Researcher: The target is a heavy-metal-associated domain-containing protein from Actinomycetes: MSSATYTVSGMTCGHCVGSVKSEVGKIAGVTGVDVDLATDKVTVTANESVEEARVRDAVEEAGYELVSA

The starting design is an antibody Fv: VH: QVQLQQSGAELMKPGASVKISCKATGYNLTEDFMEWVKQRPGHGLEWIGEIFPDVGFTNYNEKFKGKATFTADTSSNTAYMQLSSLTSEDSAVYYCARLNLSEGFFIDYWGQGTSVTVSS VL: DIKMTQSPSSMYASLGERVTITCKASQDINDRLSWFQQKPGKSPKTLIYRASNLEDGVPSRFSGSGSGQDYSLTISSLEYEDMGIYYCLQEHKSPPTFGSGTKLEIK

Modelled complex:
Amino acid sequence: MSSATYTVSGMTCGHCVGSVKSEVGKIAGVTGVDVDLATDKVTVTANESVEEARVRDAVEEAGYELVSA
Amino acid sequence: QVQLQQSGAELMKPGASVKISCKATGYNLTEDFMEWVKQRPGHGLEWIGEIFPDVGFTNYNEKFKGKATFTADTSSNTAYMQLSSLTSEDSAVYYCARLNLSEGFFIDYWGQGTSVTVSS
Amino acid sequence: DIKMTQSPSSMYASLGERVTITCKASQDINDRLSWFQQKPGKSPKTLIYRASNLEDGVPSRFSGSGSGQDYSLTISSLEYEDMGIYYCLQEHKSPPTFGSGTKLEIK
């Protein structure tokens, strides 16, 4: 069981959040995706460790950008 | 049961402003986005934008920036859309709709619609 | 903006017929597509979300299919109560955009 939180820039709409949750949720091992629009945080819960690069690819497929820090 | 009850029809003069209400029952307005959609007679549907009442986030379709303004009153569980500087192009039926955040991120309930007619 | 091309714009069909309505997106929308029904004088009602998931309370004669840019709504056996206008909506990229609608009339 792992959990990691990322900062994602450009999420300004509800449908955008839906796209992010959908794309990140497709990553193997992911069991939950929580998005906090007030803080621009995306928390990924998984039954195994998930590579940041996979999360970045999913976020970019949804049309947004993962911020390194 | 979730219901979205909108305010009644409006007959307006050009240049005026109108404020449409959308009262939610069966859920807390702060849980989800409220979407606003325009439907003109003989035309399709256009997304105007949305508000997330929990923190007051708004997102507008570029076509409607400066035209539409979203607000919400969480104590009365009611969302609002104001349309300013009305013209005949604003004559339409306007819907509020809930974007469900807890399961699947899709529009699941619609208000009954509010007809706005702008006389020329 | 992503353009949704919906066809046909209108059609007549008989009770019990299989009816298919299509939407084509101008780019891949990754199954982020909903279908709505609007009966005369009523607000839209959600039928299908994420291309193929049937909303609770919607009759099983409705189904959605497709991927990428091409999506379909099928009514396996048309009933009188299915008369109305059908819309698709892409929710992949902002702004969400609707198809132009398909008016379904019963002979």
């Amino acid at each position: 069981m792992s959990s990691a939180t990322y900062t994602v820039s450009g999420m300004t709409c509800g449908h955008c959040v839906g796209s992010v949750k959908s794309e990140v949720g497709k990553i193997a091992g992911v069991t939950g995706v929580d998005v906090d629009l007030a803080t621009d945080k995306v928390t990924v819960t998984a039954n195994e460790s998930v590579e940041e690069a996979r999360v970045r690819d999913a976020v970019e497929e949804a049309g947004y950008e993962l911020v390194s820090a | 049961q979730v219901q979205l009850q909108q305010s009644g029809a409006e007959l307006m003069k050009p240049g005026a402003s109108v404020k449409i209400s959308c009262k939610a029952t069966g859920y807390n307005l702060t849980e989800d986005f409220m979407e606003w959609v325009k439907q003109r007679p003989g035309h399709g549907l256009e997304w105007i934008g949305e508000i997330f009442p929990d923190v007051g986030f708004t997102n507008y379709n570029e076509k409607f920036k400066g035209k539409a303004t979203f607000t919400a009153d969480t104590s009365s569980n009611t969302a609002y859309m104001q349309l300013s500087s009305l013209t005949s192009e604003d004559s339409a039926v306007y819907y509020c709709a809930r974007l469900n955040l807890s399961e699947g991120f899709f529009i699941d309930y619609w208000g009954q619609g509010t007809s706005v007619t702008v006389s020329s | 903006d992503i353009k949704m091309t919906q066809s046909p714009s209108s059609m007549y069909a008989s009770l019990g017929e299989r009816v298919t309505i299509t939407c084509k997106a101008s780019q891949d929308i990754n199954d982020r597509l909903s279908w709505f029904q609007q009966k005369p004088g009523k607000s839209p009602k959600t039928l299908i979300y994420r291309a193929s998931n049937l909303e609770d309370g919607v009759p099983s004669r409705f189904s959605g299919s497709g991927s990428g840019q091409d999506y379909s709504l099928t009514i396996s056996s048309l009933e009188y109560e299915d008369m109305g206008i059908y819309y698709c909506l892409q929710e992949h990229k902002s702004p969400p955009t609707f198809g132009s609608g398909t008016k379904l009339e019963i002979k």

How does it sit?

Modeller: Every structure here, and every gain, loss or tie, is calculated rather than measured. Numbering runs sequentially along each chain; HC and LC mark the antibody's heavy and light chains, and unmarked residues are the target's.

The Fv covers a helix and nearby loops. H15 hydrogen-bonds to HC E35 and LC E91, surrounded by HC W47, HC L99, HC I107 and LC P96. HC F33 lies against C13, G14 and L37, and HC F105 against V17, G18 and K21. The light chain also reaches S19, E23 and K26.

Researcher: What does HC N59L + HC I107L + LC E91R do?

Modeller: It is predicted to impair binding, and the mutant has no reliable placement. Originally HC N59 touches C13, while HC I107 and LC E91 meet H15. Arginine cannot accept a hydrogen bond as glutamate does, a possible cause, though the edits are not separated.

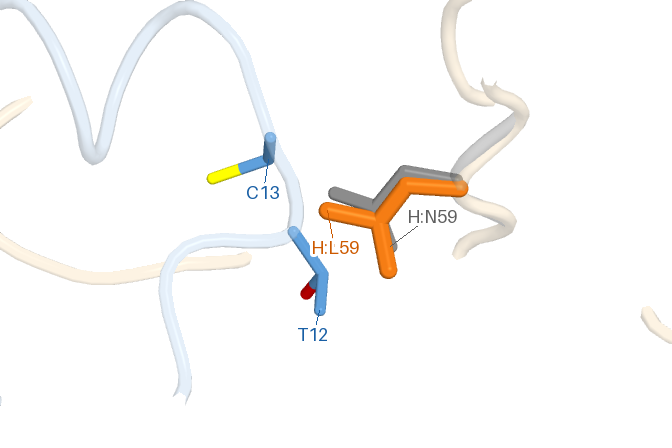
HC N59L near T12 and C13, overlaid on the earlier pose, with old side chain gray, new orange and target blue. Dashes in these pictures mark polar contacts in a single prediction; the discussion ignores those that don't recur across predictions.

Researcher: And HC L99D + LC P96S?

Modeller: Predicted affinity falls, and the pose becomes uncertain. Both original side chains give H15 nonpolar cover, with HC L99 also touching G14. Polar replacements probably make a poorer pocket.

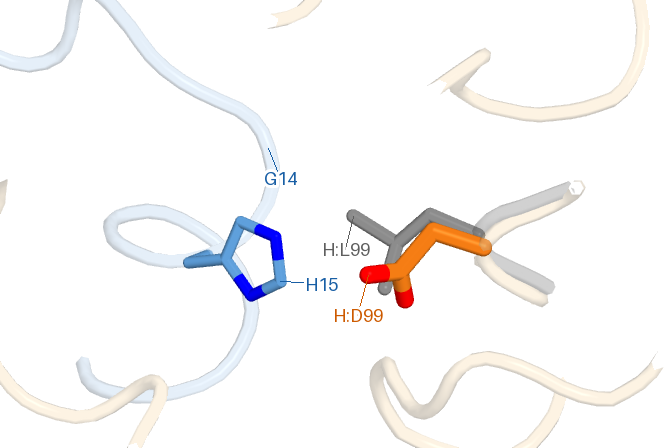
HC L99D beside G14 and H15, overlaid on the earlier pose.

Researcher: What about HC E50L + HC L99G + HC F105Y?

Modeller: The modelled interaction gets weaker, with no dependable structure. Leucine cannot keep HC E50's hydrogen bond to the G14 backbone, and glycine removes a side chain lining H15. Either could mask the tyrosine's effect.

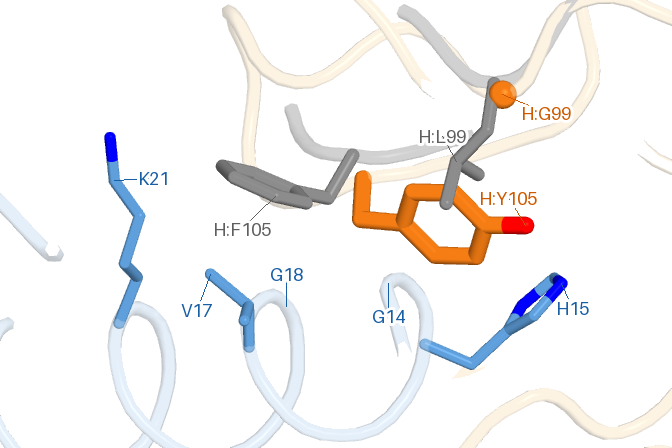
HC F105Y and HC L99G with G14, H15, V17, G18 and K21, overlaid on the earlier pose.

Researcher: How does HC F105Y + LC N30R + LC S94D fare?

Modeller: Predicted affinity rises, and this becomes the working design. HC Y105 keeps the phenylalanine's contacts. LC R30 trades the asparagine's hydrogen bond to E23 for a salt bridge and makes a backbone hydrogen bond with K26, despite their like charges. LC D94 rests against C13, which serine only grazed. The charge pairing plausibly helps, but the edits share the credit.

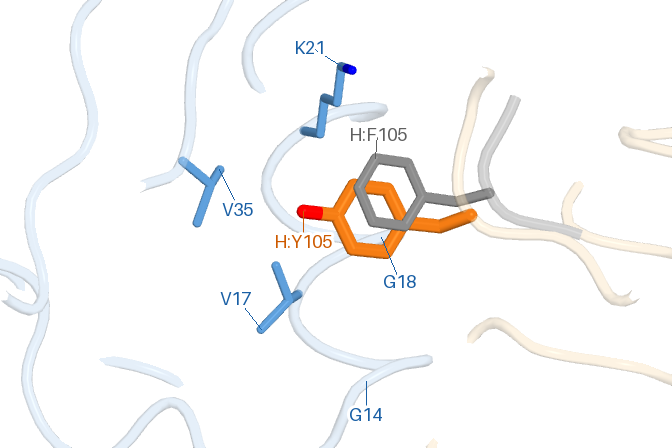
HC F105Y among G14, V17, G18, K21 and V35.

Researcher: What happens with HC E35R + HC Y105W?

Modeller: The modelled interaction gets much weaker, and no trustworthy pose emerges. A long cation replaces an acidic partner of H15, and a larger ring must fit against V17, G18 and K21. I suspect the former, without a way to tell.

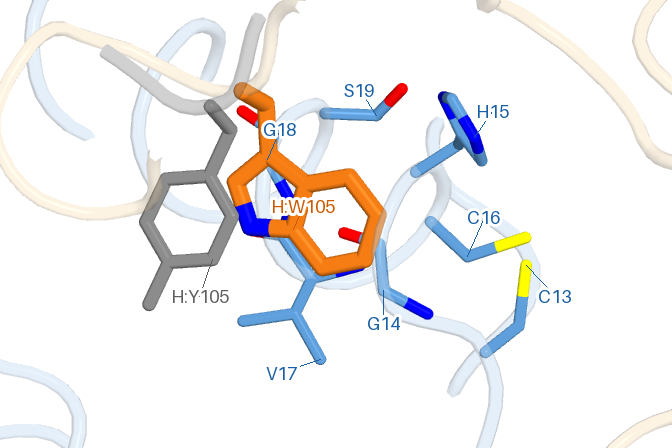
HC Y105W beside target residues C13 through S19, overlaid on the earlier pose.

Researcher: And HC E50Y + HC N59Y?

Modeller: This is predicted to impair binding severely, leaving the arrangement unresolved. Both original residues touch C13, so the rings may crowd that loop and disrupt the hydrogen bond to G14.

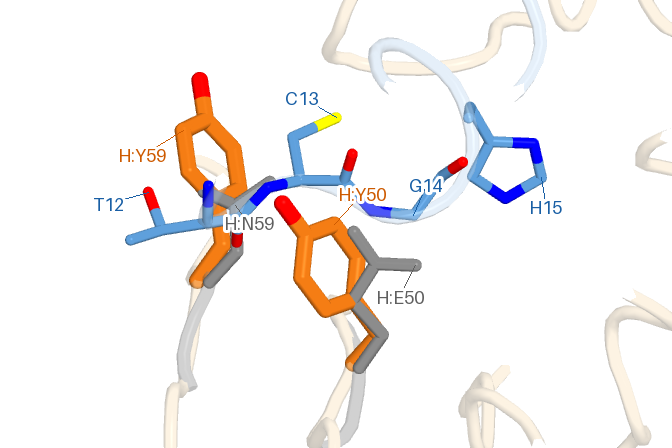
HC E50Y and HC N59Y near T12, C13, G14 and H15, overlaid on the earlier pose.

Researcher: What comes of HC E35F + HC S102W + LC K93F?

Modeller: Predicted affinity falls sharply, and the mutant cannot be placed reliably. HC S102 and LC K93 have little contact to lose, whereas phenylalanine cannot replace HC E35's hydrogen bond to H15. Added bulk may also matter.

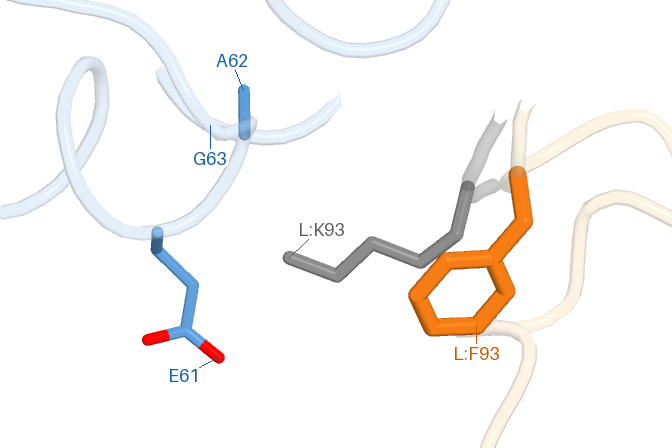
LC K93F beside E61, A62 and G63.

Researcher: How about HC F52L + HC S102L + LC E91D?

Modeller: Predicted binding is about the same, so the working design stays. The shorter acid still hydrogen-bonds to H15, and HC L102 stays clear of the target. Contact loosens between HC position 52 and L37 and is lost between LC D94 and C13, perhaps offset by new light-chain contacts with G18, S19 and S22.

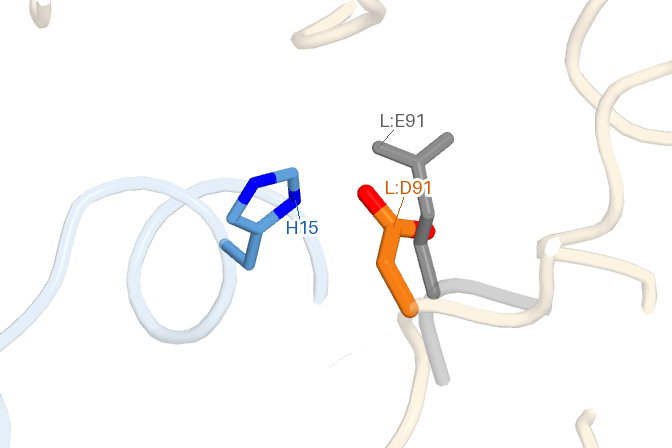
LC E91D beside H15.

Researcher: And LC R30G + LC E91S?

Modeller: The modelled interaction gets weaker. Glycine gives up the E23 salt bridge, and serine touches H15 without hydrogen-bonding to it. Either loss could account for that.

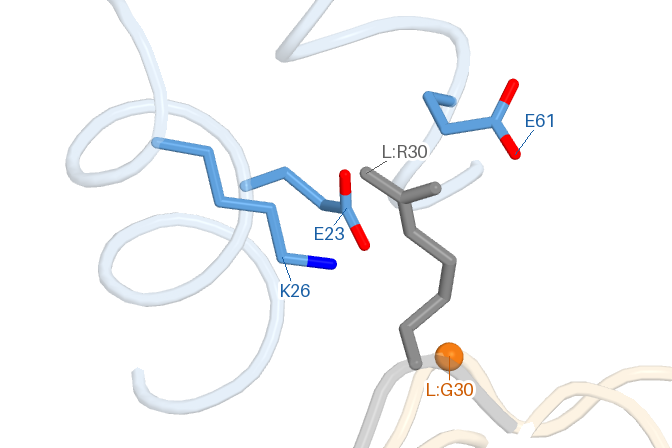
LC R30G near E23, K26 and E61.

Researcher: What does LC H92F + LC K93R do?

Modeller: It is predicted to improve binding and becomes the working design. LC F92 retains the backbone hydrogen bond to S19 and lays its ring against S19 and A62. Where lysine only brushed the target, LC R93 hydrogen-bonds to the backbone of E61 and A62. Arginine's several donors suit carbonyls at a helix end, so both edits may contribute.

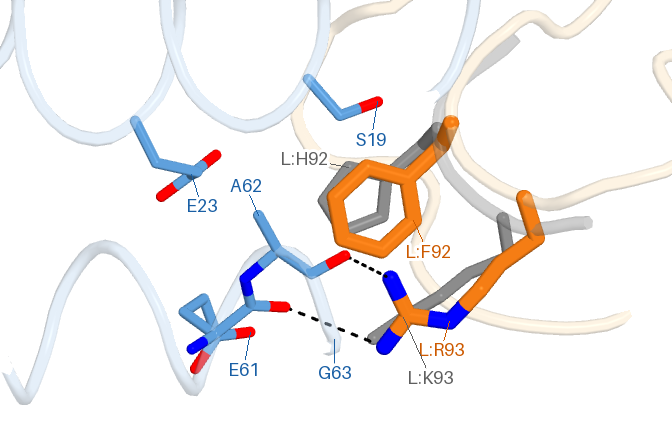
LC H92F and LC K93R with S19, E23, E61, A62 and G63.

Researcher: What about HC F52W + HC S102I + LC R93Y?

Modeller: Predicted affinity drops steeply, with no credible pose. Tyrosine is unlikely to reproduce the arginine's bonds to E61 and A62, and tryptophan may crowd L37. HC S102 only skims K21, leaving the isoleucine's role unclear.

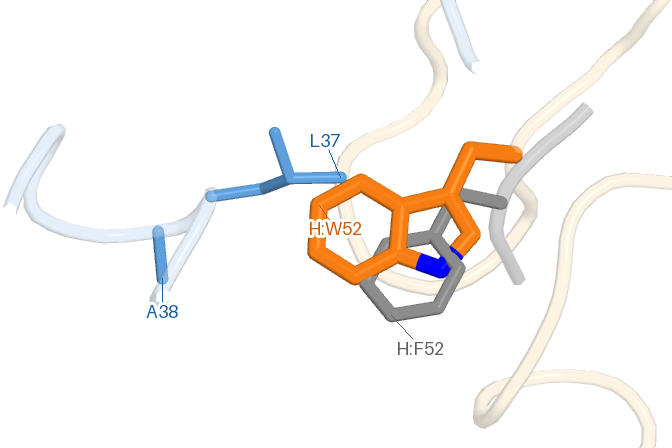
HC F52W beside L37 and A38.

Researcher: And going back with LC R30N + LC F92H + LC D94S?

Modeller: The modelled interaction gets far weaker. The E23 salt bridge reverts to a hydrogen bond, the ring packing on S19 and A62 disappears, and LC S94 hardly reaches C13. HC W47 also loses H15. This supports the replaced residues as a group.

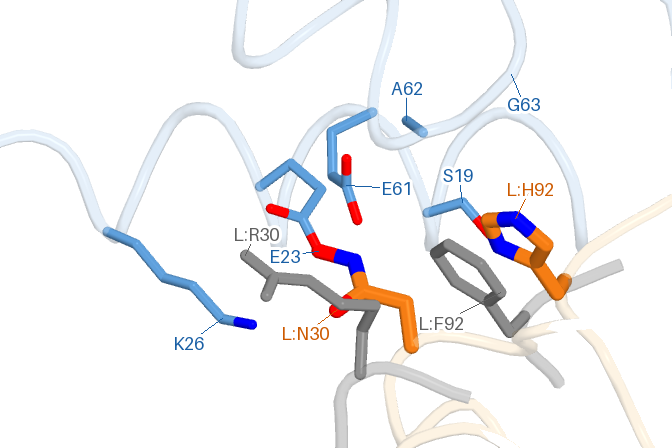
LC R30N and LC F92H with S19, E23, K26, E61, A62 and G63.

Researcher: How does HC E35D + HC L99A fare?

Modeller: It is predicted to impair binding greatly. Neither shorter side chain holds contact with the target, and HC Y105 leaves K21 for G14 and H15. Keeping the charge at HC position 35 does not preserve the hydrogen bond here, which suggests that reach matters.

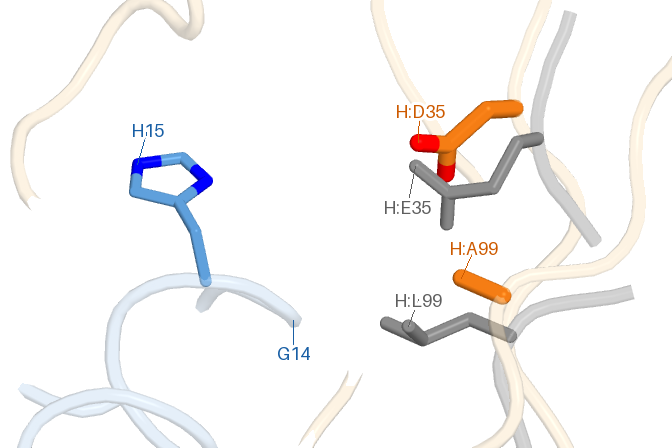
HC L99A and HC E35D near G14 and H15.

Researcher: What happens with HC E50P + HC Y105N?

Modeller: Predicted affinity falls a long way, and the placement is doubtful. Proline has no side-chain acceptor for the G14 backbone, and asparagine removes the ring lying on G18 and K21. Both are plausible costs.

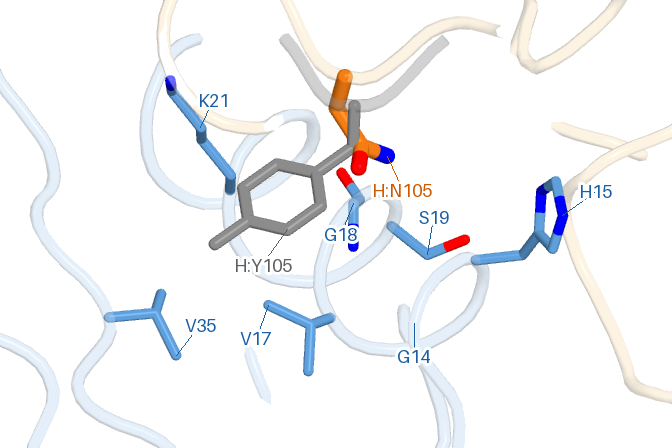
HC Y105N near G14, H15, V17, G18, S19, K21 and V35, overlaid on the earlier pose.

Researcher: And HC G104S + LC E91D?

Modeller: The modelled interaction gets weaker. LC D91 keeps the glutamate's contacts, and HC position 104 remains off the target, although LC R32 loses a hydrogen bond to the H15 backbone. The contacts explain little. Since LC E91D also appears in a neutral mutant, the loop may need its glycine.

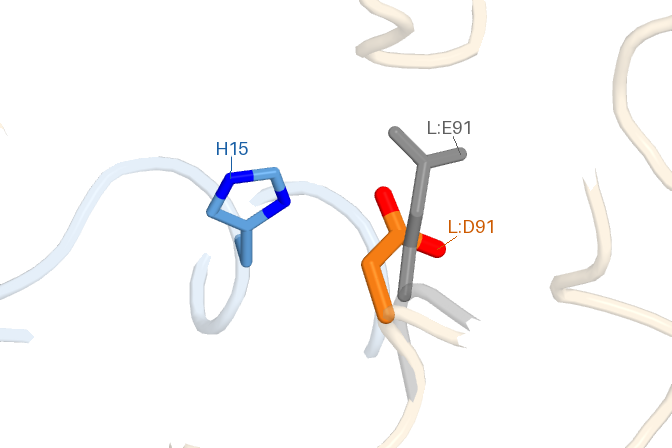
LC E91D next to H15.

Researcher: What about HC F33W + HC F106A?

Modeller: Predicted affinity rises, making this the working design. In the preceding design HC F33 touches G14 and L37; the broader tryptophan spans C13 too. HC L101 gains V17, while contacts with T12 and A38 and that of HC I107 with H15 fade. HC position 106 makes no lasting target contact either way, so any effect is probably indirect.

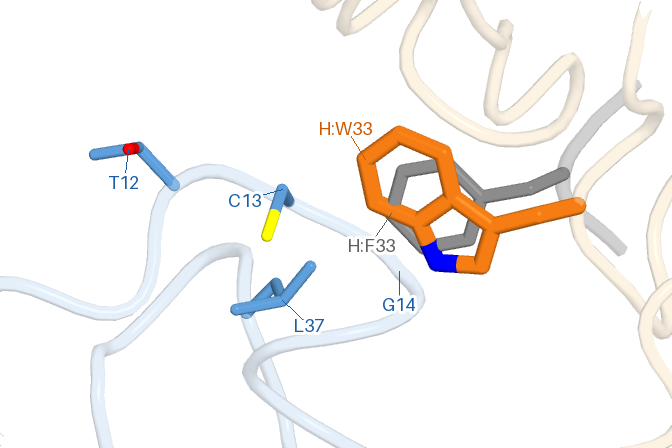
HC F33W with T12, C13, G14 and L37.

Researcher: And HC E31D + HC W33F?

Modeller: It is predicted to impair binding. Phenylalanine keeps only G14, and HC L101 loses a backbone hydrogen bond to K21. Neither acid at HC position 31 engages the target, so the loss points to the tryptophan's value without isolating it.

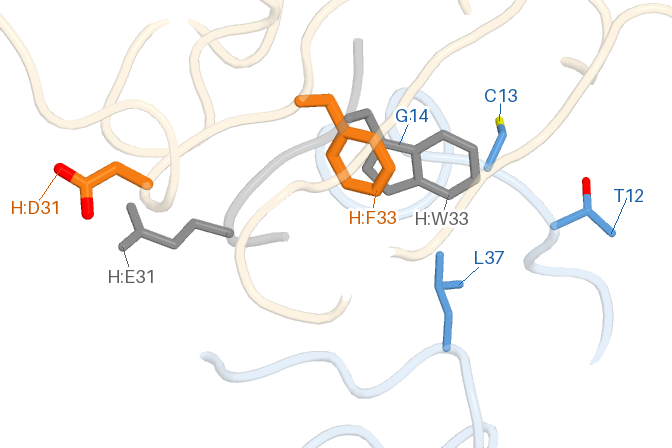
HC W33F and HC E31D with T12, C13, G14 and L37.

Researcher: Which design comes out best, and what does this target want?

Modeller: The best carries HC F33W + HC F105Y + HC F106A + LC N30R + LC H92F + LC K93R + LC S94D. Its predicted binding is far stronger than the start's, with moderate confidence in the interface: VH: QVQLQQSGAELMKPGASVKISCKATGYNLTEDWMEWVKQRPGHGLEWIGEIFPDVGFTNYNEKFKGKATFTADTSSNTAYMQLSSLTSEDSAVYYCARLNLSEGYAIDYWGQGTSVTVSS VL: DIKMTQSPSSMYASLGERVTITCKASQDIRDRLSWFQQKPGKSPKTLIYRASNLEDGVPSRFSGSGSGQDYSLTISSLEYEDMGIYYCLQEFRDPPTFGSGTKLEIK

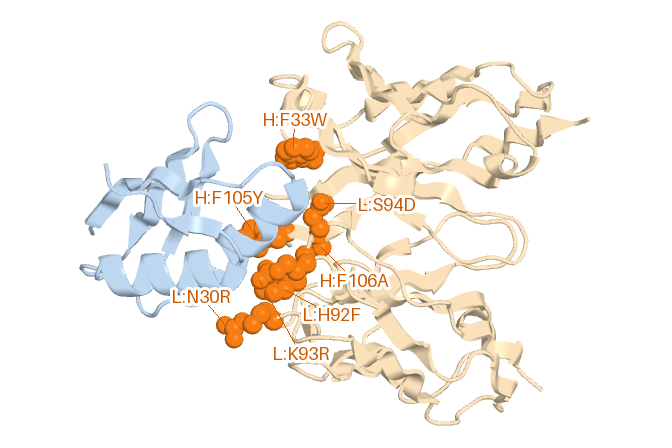
The final complex, target pale blue and binder pale orange, with side chains that differ from the start as orange spheres.

The predictions favor holding H15 between the acids HC E35 and LC E91, with nonpolar cover from HC W47, HC L99 and LC P96, and keeping HC E50 for the G14 backbone. Around that core they favor aromatic rings: HC W33 over C13, G14 and L37, HC Y105 along the helix, and LC F92 on S19 and A62. Arginine suits LC position 30, facing E23 and E61, and LC position 93, facing the backbone of E61 and A62.

They disfavor removing the acids around H15, shortening HC E35 and HC L99, and placing tyrosines at HC positions 50 and 59 beside C13. Because every mutant combines edits, these preferences for individual residues remain inferences.